Engineer: An aspartate in a loop sits among the strands of this site on the NFACT RNA-binding domain-containing protein. The binder is a nanobody, and both chains are numbered sequentially.

Target: MNIEFSLTKSVDENAGVYYDKAKKNKKKLEGAHKALEESRAALAKLQKEEGKFWEKEEIKQAKRNRKKEWYEKFHWFFSSEGFLCIGGKDATSNEIVVKKHTEKEDLVFHTDMAGSPFFVIKKGQEAGETTINETAQAVGVYSKAWKLGHATADVFYVKPEQVTKEAQSGENLAKGSFMVYGKTLYVHPKLEYAIGLVEDRIIGGPESAVSKKTEKYIVVVPGRWKKSELAKKIKAKLQGGELDDIITFLPAGGGELVKKR

Starting binder: QVQLQESGGGLVQPGGSLRLSCAASGFTFGDYATSWVRQAPGEGREWVSSISEDSRIFWYADSVKGRFTIARDNVKNTLYLLMDSLKSDDTAVYYCARGGPHGLNHIDSWGQGTQVTVSS

In silico complex, binder last:
């Protein structure tokens, strides 16, 4: 799991954020070990079934060695309309998304809240309202609004030329700082996210986008369950997928499962 | 009670400069984005600029890009607007506001305003 840093916080504040994330990750690891032990016991009972068992395990291992796409190091999903949407996981990846992966034809999204991810819809100026709403949903979900338990967030989007790292004096802004100018448009998404299973691969995104890819998905909302506990519940309901992959798509903060609609 | 009190307005010649200040009290200033909004005579309110609570994101209307600079001091609970290269079109009452990065929709509190007049 990536460690997020905020460039506006002091060394002590950033150390505190890192410590809290490390503590949460330790609890997830302990829970994952327990679940793996139970899974190993179940597999041991099945070892006496001959024939195809070992062939299935070989196929699963080959799938795990699949080459990852360049965008998988960011928050990502494909919209209902097929647009690639990517977002930063921390201050460094936010800068990379904005500076290296934002092109003239894209749309750039952010919330009003400090520490929110920048999201970009690749070729987003061609996108319809559905992709815009889905991307706003992802931005809100990975923002502080989720951690605070809000039902919605204030998300805006702009064209790439409205965002710059250059101060008005011509000097560069501090790391993690950006200037936004001109008119912006607001979206107020519901804070819900979906985790789905496509064959053995975990995907995440807005429900409307994930449901186009698979019938096997679970919707999450802000709630009381810690990330590691929530991931275990999701894996059990999906009957598959790697726990670490599920954790990767879950927002920071507590969550709760919602029945499939 | 949220209180926002602007100061620093006045009469200035075209091309001149002014620095507006806004003293904030009655709320935790560092928890909110803050904005400057102006209203010219006979016009509706026009959003000018906003700054995030941590001074990481700066928003500007196209009409003031390159001429105005927003800043804040969370220790002094003060919002600033440095206005350079002033034009007659900048004549307006300038309001300090809580909330509302880029636009009026998310502003929940306003100051009394300070008059800025750009005239030869």
């Amino acid at each position: 799991m990536n460690i997020e840093f905020s460039l506006t916080k002091s060394v002590d504040e950033n150390a505190g954020v890192y410590y809290d994330k490390a503590k949460k990750n330790k609890k997830k690891l302990e829970g994952a070990h327990k679940a793996l032990e139970e899974s190993r016991a179940a597999l041991a009972k099945l070892q006496k079934e001959e024939g195809k068992f070992w062939e299935k395990e070989e196929i699963k291992q080959a799938k795990r060695n699949r080459k990852k796409e360049w965008y998988e190091k960011f928050h990502w999903f494909f919209s209902s309309e097929g647009f690639l949407c990517i977002g930063g996981k921390d201050a460094t990846s936010n800068e990379i998304v904005v500076k290296k992966h934002t092109e003239k034809e894209d749309l750039v999204f952010h919330t009003d809240m400090a520490g929110s991810p920048f999201f970009v819809i690749k070729k987003g100026q061609e996108a319809g309202e559905t992709t815009i709403n889905e991307t706003a949903q992802a931005v809100g979900v990975y923002s502080k609004a989720w951690k605070l338990g809000h039902a919605t967030a204030d998300v805006f989007y702009v064209k790439p030329e409205q965002v710059t790292k250059e101060a008005q004096s011509g000097e560069n802004l501090a790391k993690g700082s950006f200037m936004v100018y001109g008119k912006t448009l607001y979206v107020h998404p519901k804070l819900e996210y979906a985790i789905g299973l496509v064959e053995d691969r975990i995907i995440g995104g807005p429900e409307s986008a994930v449901s186009k890819k698979t019938e096997k998905y679970i919707v999450v909302v802000p709630g009381r369950w810690k990330k590691s506990e929530l991931a275990k519940k999701i894996k059990a309901k999906l009957q598959g997928g790697e726990l670490d992959d599920i954790i990767t798509f879950l927002p920071a903060g507590g969550g709760e499962l919602v029945k499939k609609r | 009670q949220v209180q926002l009190q602007e100061s620093g307005g006045g009469l200035v010649q075209p091309g001149g400069s002014l620095r507006l200040s806004c003293a904030a009290s009655g709320f935790t200033f560092g928890d909110y984005a803050t904005s400057w909004v102006r209203q010219a005579p006979g016009e509706g309110r026009e959003w000018v600029s906003s700054i995030s609570e941590d001074s990481r994101i700066f928003w500007y209307a196209d009409s003031v890009k390159g001429r105005f600079t927003i800043a804040r001091d969370n220790v002094k609970n003060t919002l600033y607007l440095l206005m350079d290269s002033l034009k007659s079109d900048d004549t307006a009452v300038y309001y300090c506001a809580r909330g509302g990065p880029h636009g009026l929709n998310h502003i929940d509190s306003w100051g009394q305003g300070t008059q800025v007049t750009v005239s030869s």

How do they meet?

Analyst: That aspartate, target D112, lies against P101 in the binder's CDR3. The binder's CDR2 and adjoining framework pair backbone to backbone with target F178, V180 and G182. Every structure and outcome here is a computed prediction, with nothing measured.

Engineer: Call the best design so far the parent. Does I57V strengthen binding?

Analyst: No, predicted binding gets weaker. I57 in CDR2 rests against target H110. Valine is a carbon shorter and may fill that space less well, though the mutant has no reliable pose to show it.

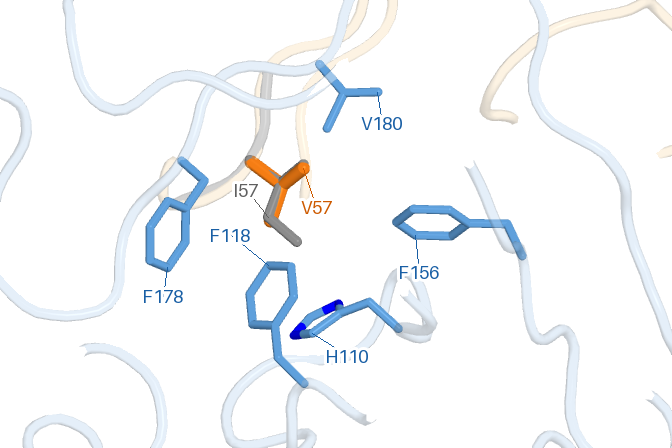
I57V near target H110, F118 and F178, with the old side chain gray, the new one orange and target residues blue. Only one of the repeated predictions is pictured each time, with dashes for its possible hydrogen bonds; the text counts only contacts that most of the models share.

Engineer: What is the expected outcome of F58T?

Analyst: Probably diminished binding. Binder F58 pairs its backbone with target F178 and V180 and lays its ring on M179. Threonine's placement is uncertain, but a small polar group plausibly covers methionine poorly.

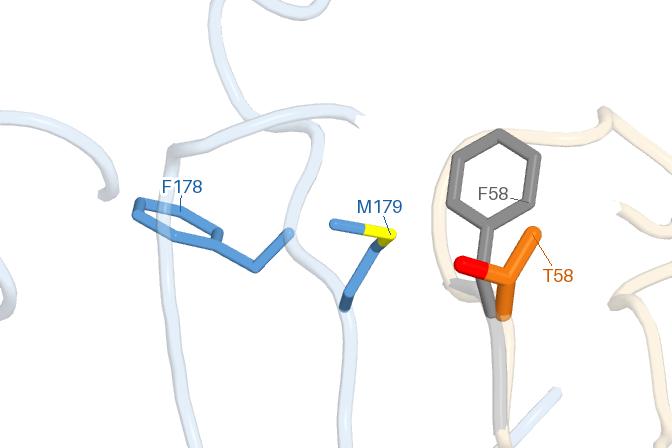
F58T beside target F178 and M179.

Engineer: How should W59R rank against the parent?

Analyst: Below it, by prediction. Binder W59 leans on target F156 and V180. The mutant's geometry is unresolved, so I can only infer that a charge suits this hydrophobic patch badly.

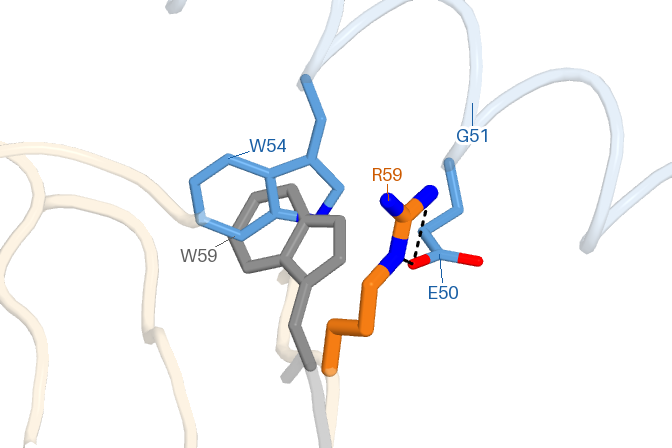
W59R with target E50, G51 and W54.

Engineer: I'm deciding whether to order E53W. Does it bind better or worse?

Analyst: Worse; expected binding drops. E53 in CDR2 touches target A114 and hydrogen-bonds to its backbone. Tryptophan may lose that bond or crowd the loop, but its position is doubtful.

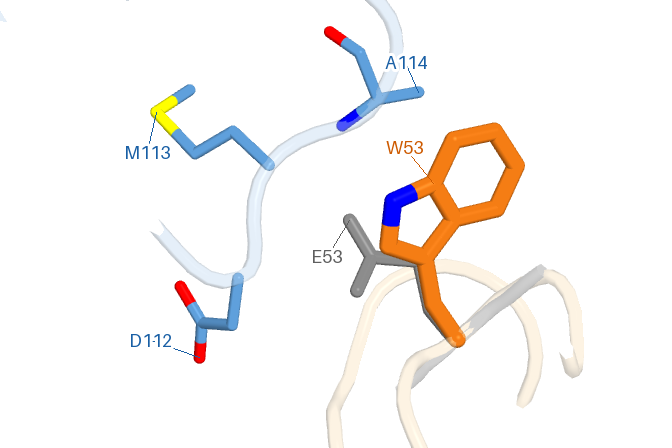
E53W near target D112, M113 and A114.

Engineer: Does R56L strengthen binding?

Analyst: Yes, predicted binding strengthens, and this mutant becomes the parent. Binder R56 hydrogen-bonds to the backbone of target K175. Leucine gives that up and settles against target G176 and S177, keeping the backbone pairing with F178. Compact packing may be worth more here than a bond from a long, flexible side chain.

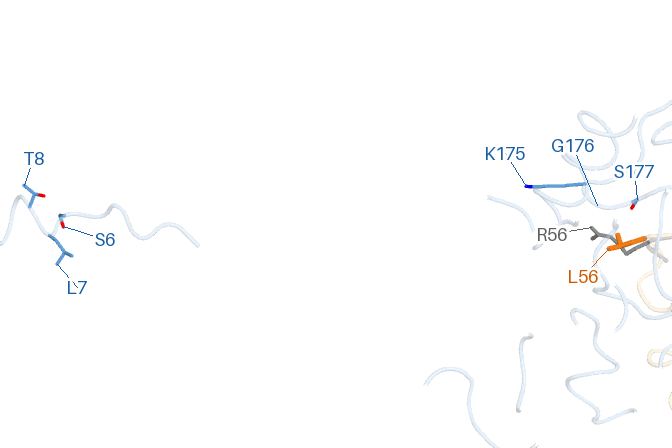
R56L beside target K175, G176 and S177.

Engineer: What should I expect from I57W?

Analyst: Probably greatly diminished binding. No dependable arrangement replaces isoleucine's contact with target H110. Since both smaller valine and larger tryptophan lose ground, the space seems closely fitted to isoleucine.

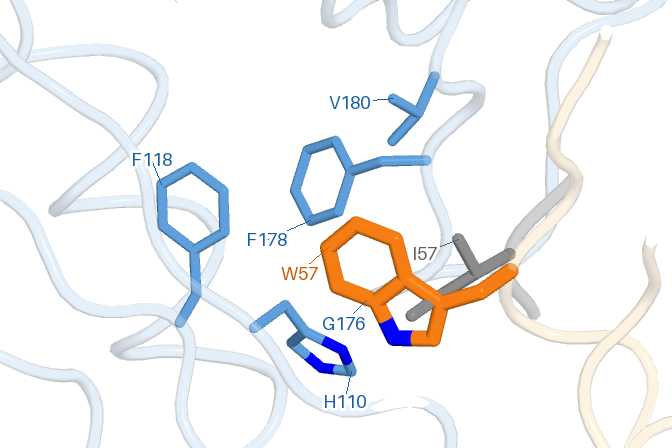
I57W among target H110, F118, F178 and V180.

Engineer: Where does W59Y rank?

Analyst: About level with the parent in predicted binding, so W59 stays. Tyrosine keeps the contact with target V180 and loses F156, suggesting that a smaller aromatic ring can do much of the job.

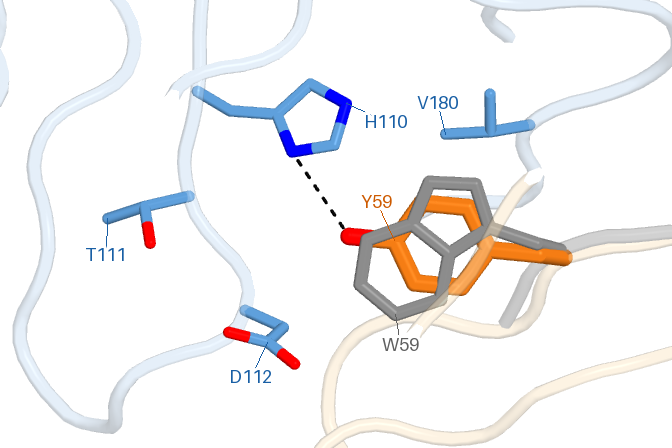
W59Y near target H110, D112 and V180.

Engineer: If I order L56K+W59S, should it bind better or worse?

Analyst: Much worse, as modelled, with no trustworthy pose. The edits remove the leucine lying on target G176 and S177 and the ring covering F156 and V180. Lost nonpolar packing is a plausible cause, but I cannot divide the blame.

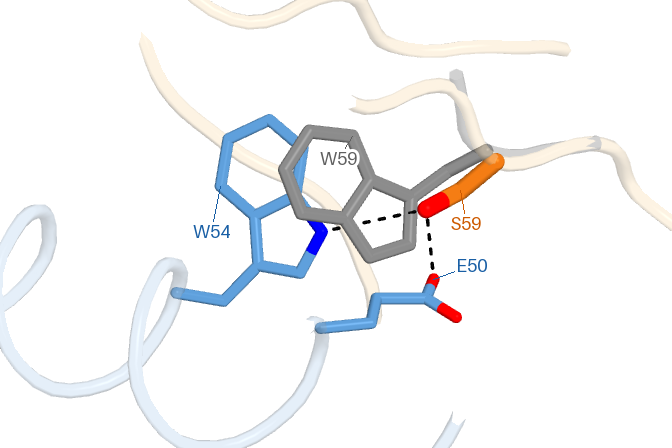
W59S with target E50 and W54.

Engineer: Does P101Y strengthen binding?

Analyst: No, predicted binding gets far weaker. Binder P101 sits against target D112, whereas tyrosine cannot be placed with confidence. Proline restricts the backbone, so replacing it may change the shape of CDR3.

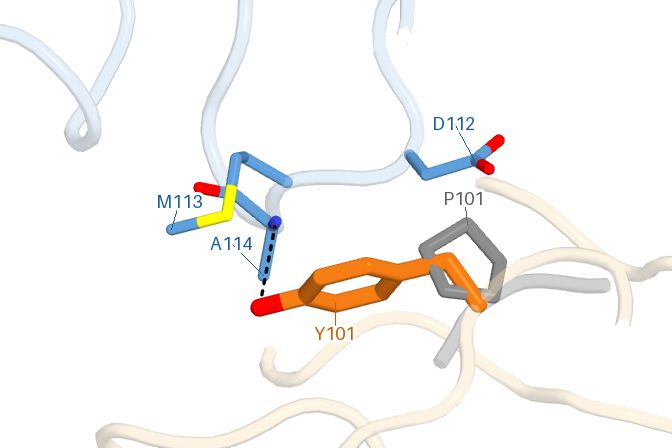
P101Y near target D112, M113 and A114.

Engineer: What is the expected outcome of P101L?

Analyst: Probably sharply diminished binding. Proline's contact with target D112 again gives way to an uncertain pose. Aromatic and aliphatic replacements both suffer, which points to proline's compactness or rigidity.

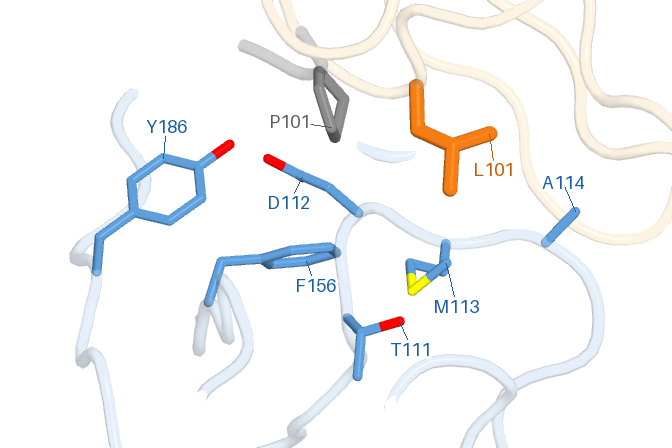
P101L near target D112, F156 and Y186.

Engineer: How does E53R+I57P rank?

Analyst: Far below the parent in the predictions, without a settled pose. Binder E53 contacts target M113 and A114, and binder I57 meets target H110. One edit reverses a charge and the other puts proline amid the backbone pairing; either could be responsible.

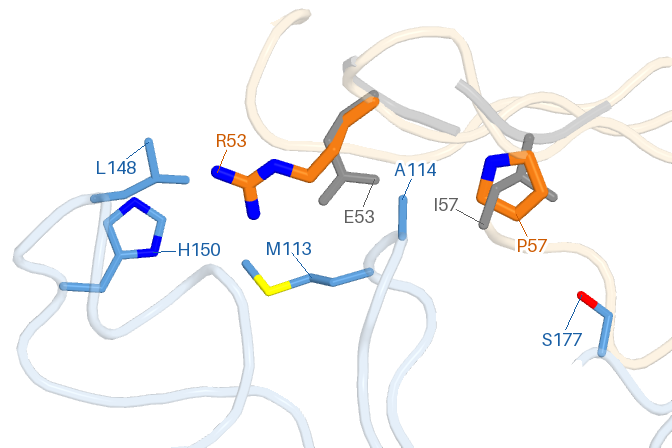
E53R+I57P with target M113, A114 and S177.

Engineer: I'm considering W59M+P101N. Better or worse?

Analyst: Worse; computed binding drops. Methionine keeps target F156 but loses V180. Asparagine still touches target D112 and adds a hydrogen bond from its backbone to Y186. That bond apparently cannot offset losing the aromatic ring, the proline or both.

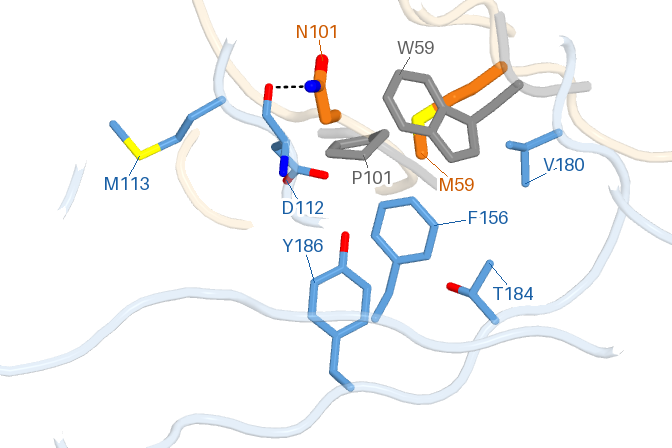
W59M+P101N among target D112, F156, V180 and Y186.

Engineer: Does I57V+F58H strengthen binding?

Analyst: No, it is predicted to be far weaker, and the new contacts are unclear. The edits shorten the side chain on target H110 and put a more polar ring by M179. I57V is unfavorable alone in the starting binder, but histidine's share is unknown.

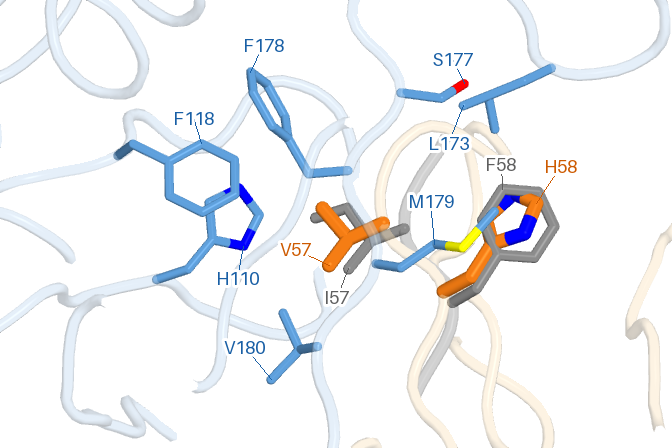
I57V+F58H near target H110, F178 and M179.

Engineer: What should I expect from S55T?

Analyst: Probably unchanged binding, so the parent stays. Serine and threonine at this CDR2 position both only graze target S177, seemingly leaving the extra methyl little to do.

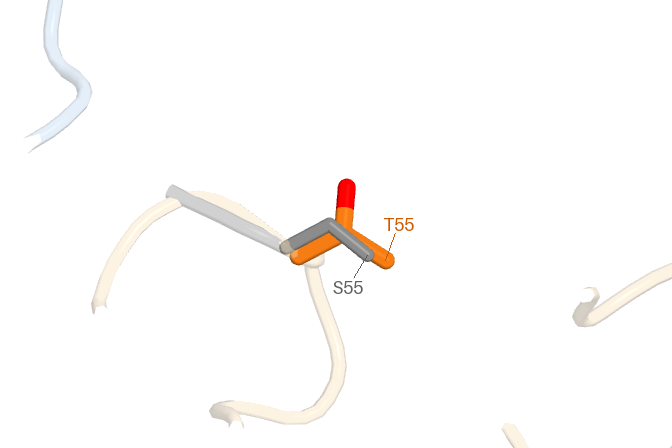
S55T, with no target residue close enough to be drawn.

Engineer: How should S52R+G100R rank?

Analyst: Far above the parent in predicted binding, and both edits carry forward. In the parent, S52 has no consistent partner and G100 just brushes target D112. Now binder R52 hydrogen-bonds to target H110 and the backbones of T111 and M113, while lying along D112, M113 and A114. Binder R100 forms a salt bridge with target D112 and a hydrogen bond to Y186.

Elsewhere in CDR3, L104 gains packing and a backbone hydrogen bond with target D154, while P101 leaves target D112 and H102 leaves target T184. Long, positive hydrogen-bond donors appear to suit the acidic loop, though neither arginine can be credited alone.

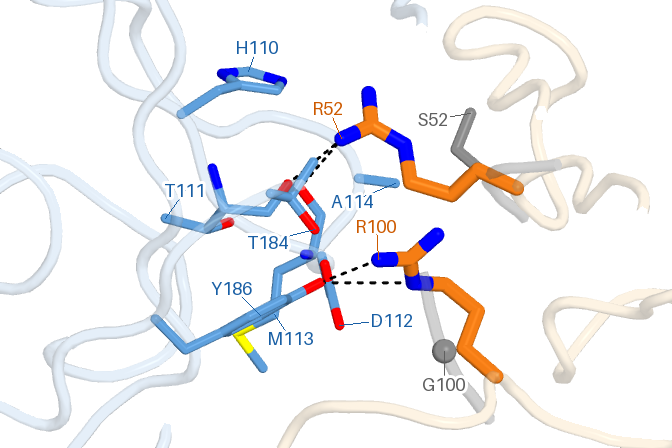
S52R+G100R with target H110, T111, D112, M113 and Y186.

Engineer: Before I order F58L, does it bind better or worse?

Analyst: Better; expected binding improves, making this the parent. Leucine keeps the backbone pairing with target F178 and V180 and the packing against M179. Nearby, binder S55 gains a backbone hydrogen bond to target S177 as binder L56 loses its packing there. Leucine may let the strands settle differently, but its own contacts do not explain the gain.

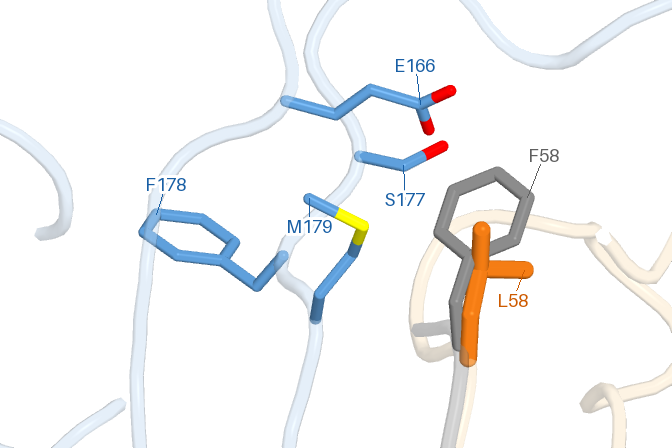
F58L beside target S177, F178 and M179.

Engineer: Does R52K+D54G strengthen binding?

Analyst: No, modelled binding gets far weaker. Lysine trades arginine's network for a hydrogen bond to the backbone of target D112, and glycine only skims target A114 and G115, where binder D54 rests on A114. The pose shifts: binder I57 gains target F156 and V180, binder R100 leaves target D112 and Y186 for a salt bridge with D154, and binder S55 loses its bond to target S177. Positive charge alone may be insufficient at position 52, although glycine could also loosen CDR2.

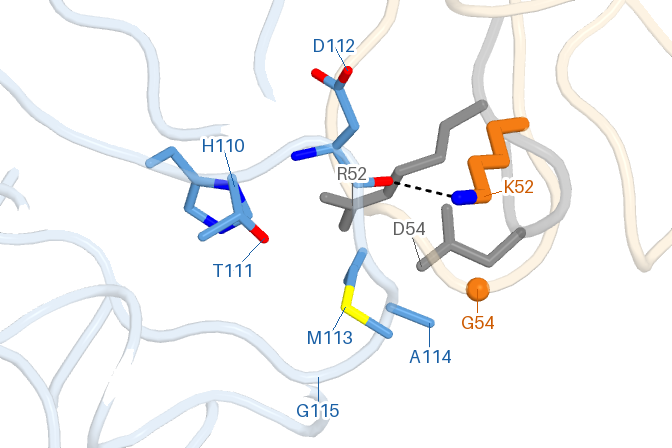
R52K+D54G along target H110, D112, A114 and G115.

Engineer: Which design ranks best overall?

Analyst: S52R+R56L+F58L+G100R, with a confidently modelled interface and predicted binding far better than the start.

Its sequence: QVQLQESGGGLVQPGGSLRLSCAASGFTFGDYATSWVRQAPGEGREWVSSIREDSLILWYADSVKGRFTIARDNVKNTLYLLMDSLKSDDTAVYYCARGRPHGLNHIDSWGQGTQVTVSS

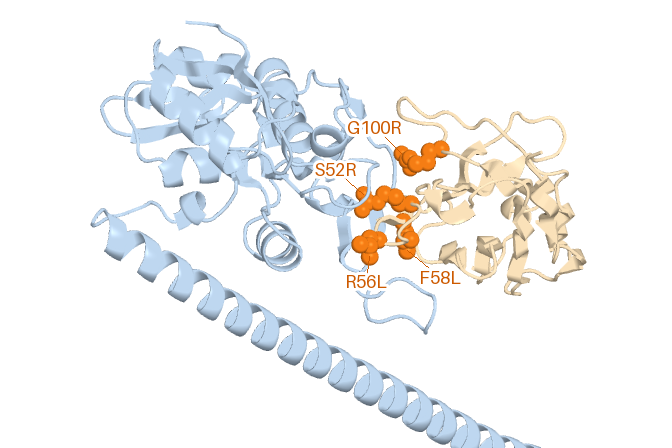
The whole final complex, with the target pale blue, the binder pale orange and side chains that differ from the start as orange spheres.

Engineer: What does this target want from a binder?

Analyst: The predictions favor backbone pairing from binder positions 56, 58 and 60 to target F178, V180 and G182, with leucines at 56 and 58 and binder Y60 lying on target M179 and Y181. Between them, they favor isoleucine at 57, against target H110, F118 and F178, and an aromatic ring at 59 over target V180. Around target D112, they favor arginines together at binder 52 and 100, supplying hydrogen bonds and a salt bridge.

On the binder, they disfavor resizing 57, polar replacements at 58, arginine at 59, tryptophan at 53, and R52K together with D54G. Bulky replacements for P101 also fare badly, at least in a parent without the arginine pair.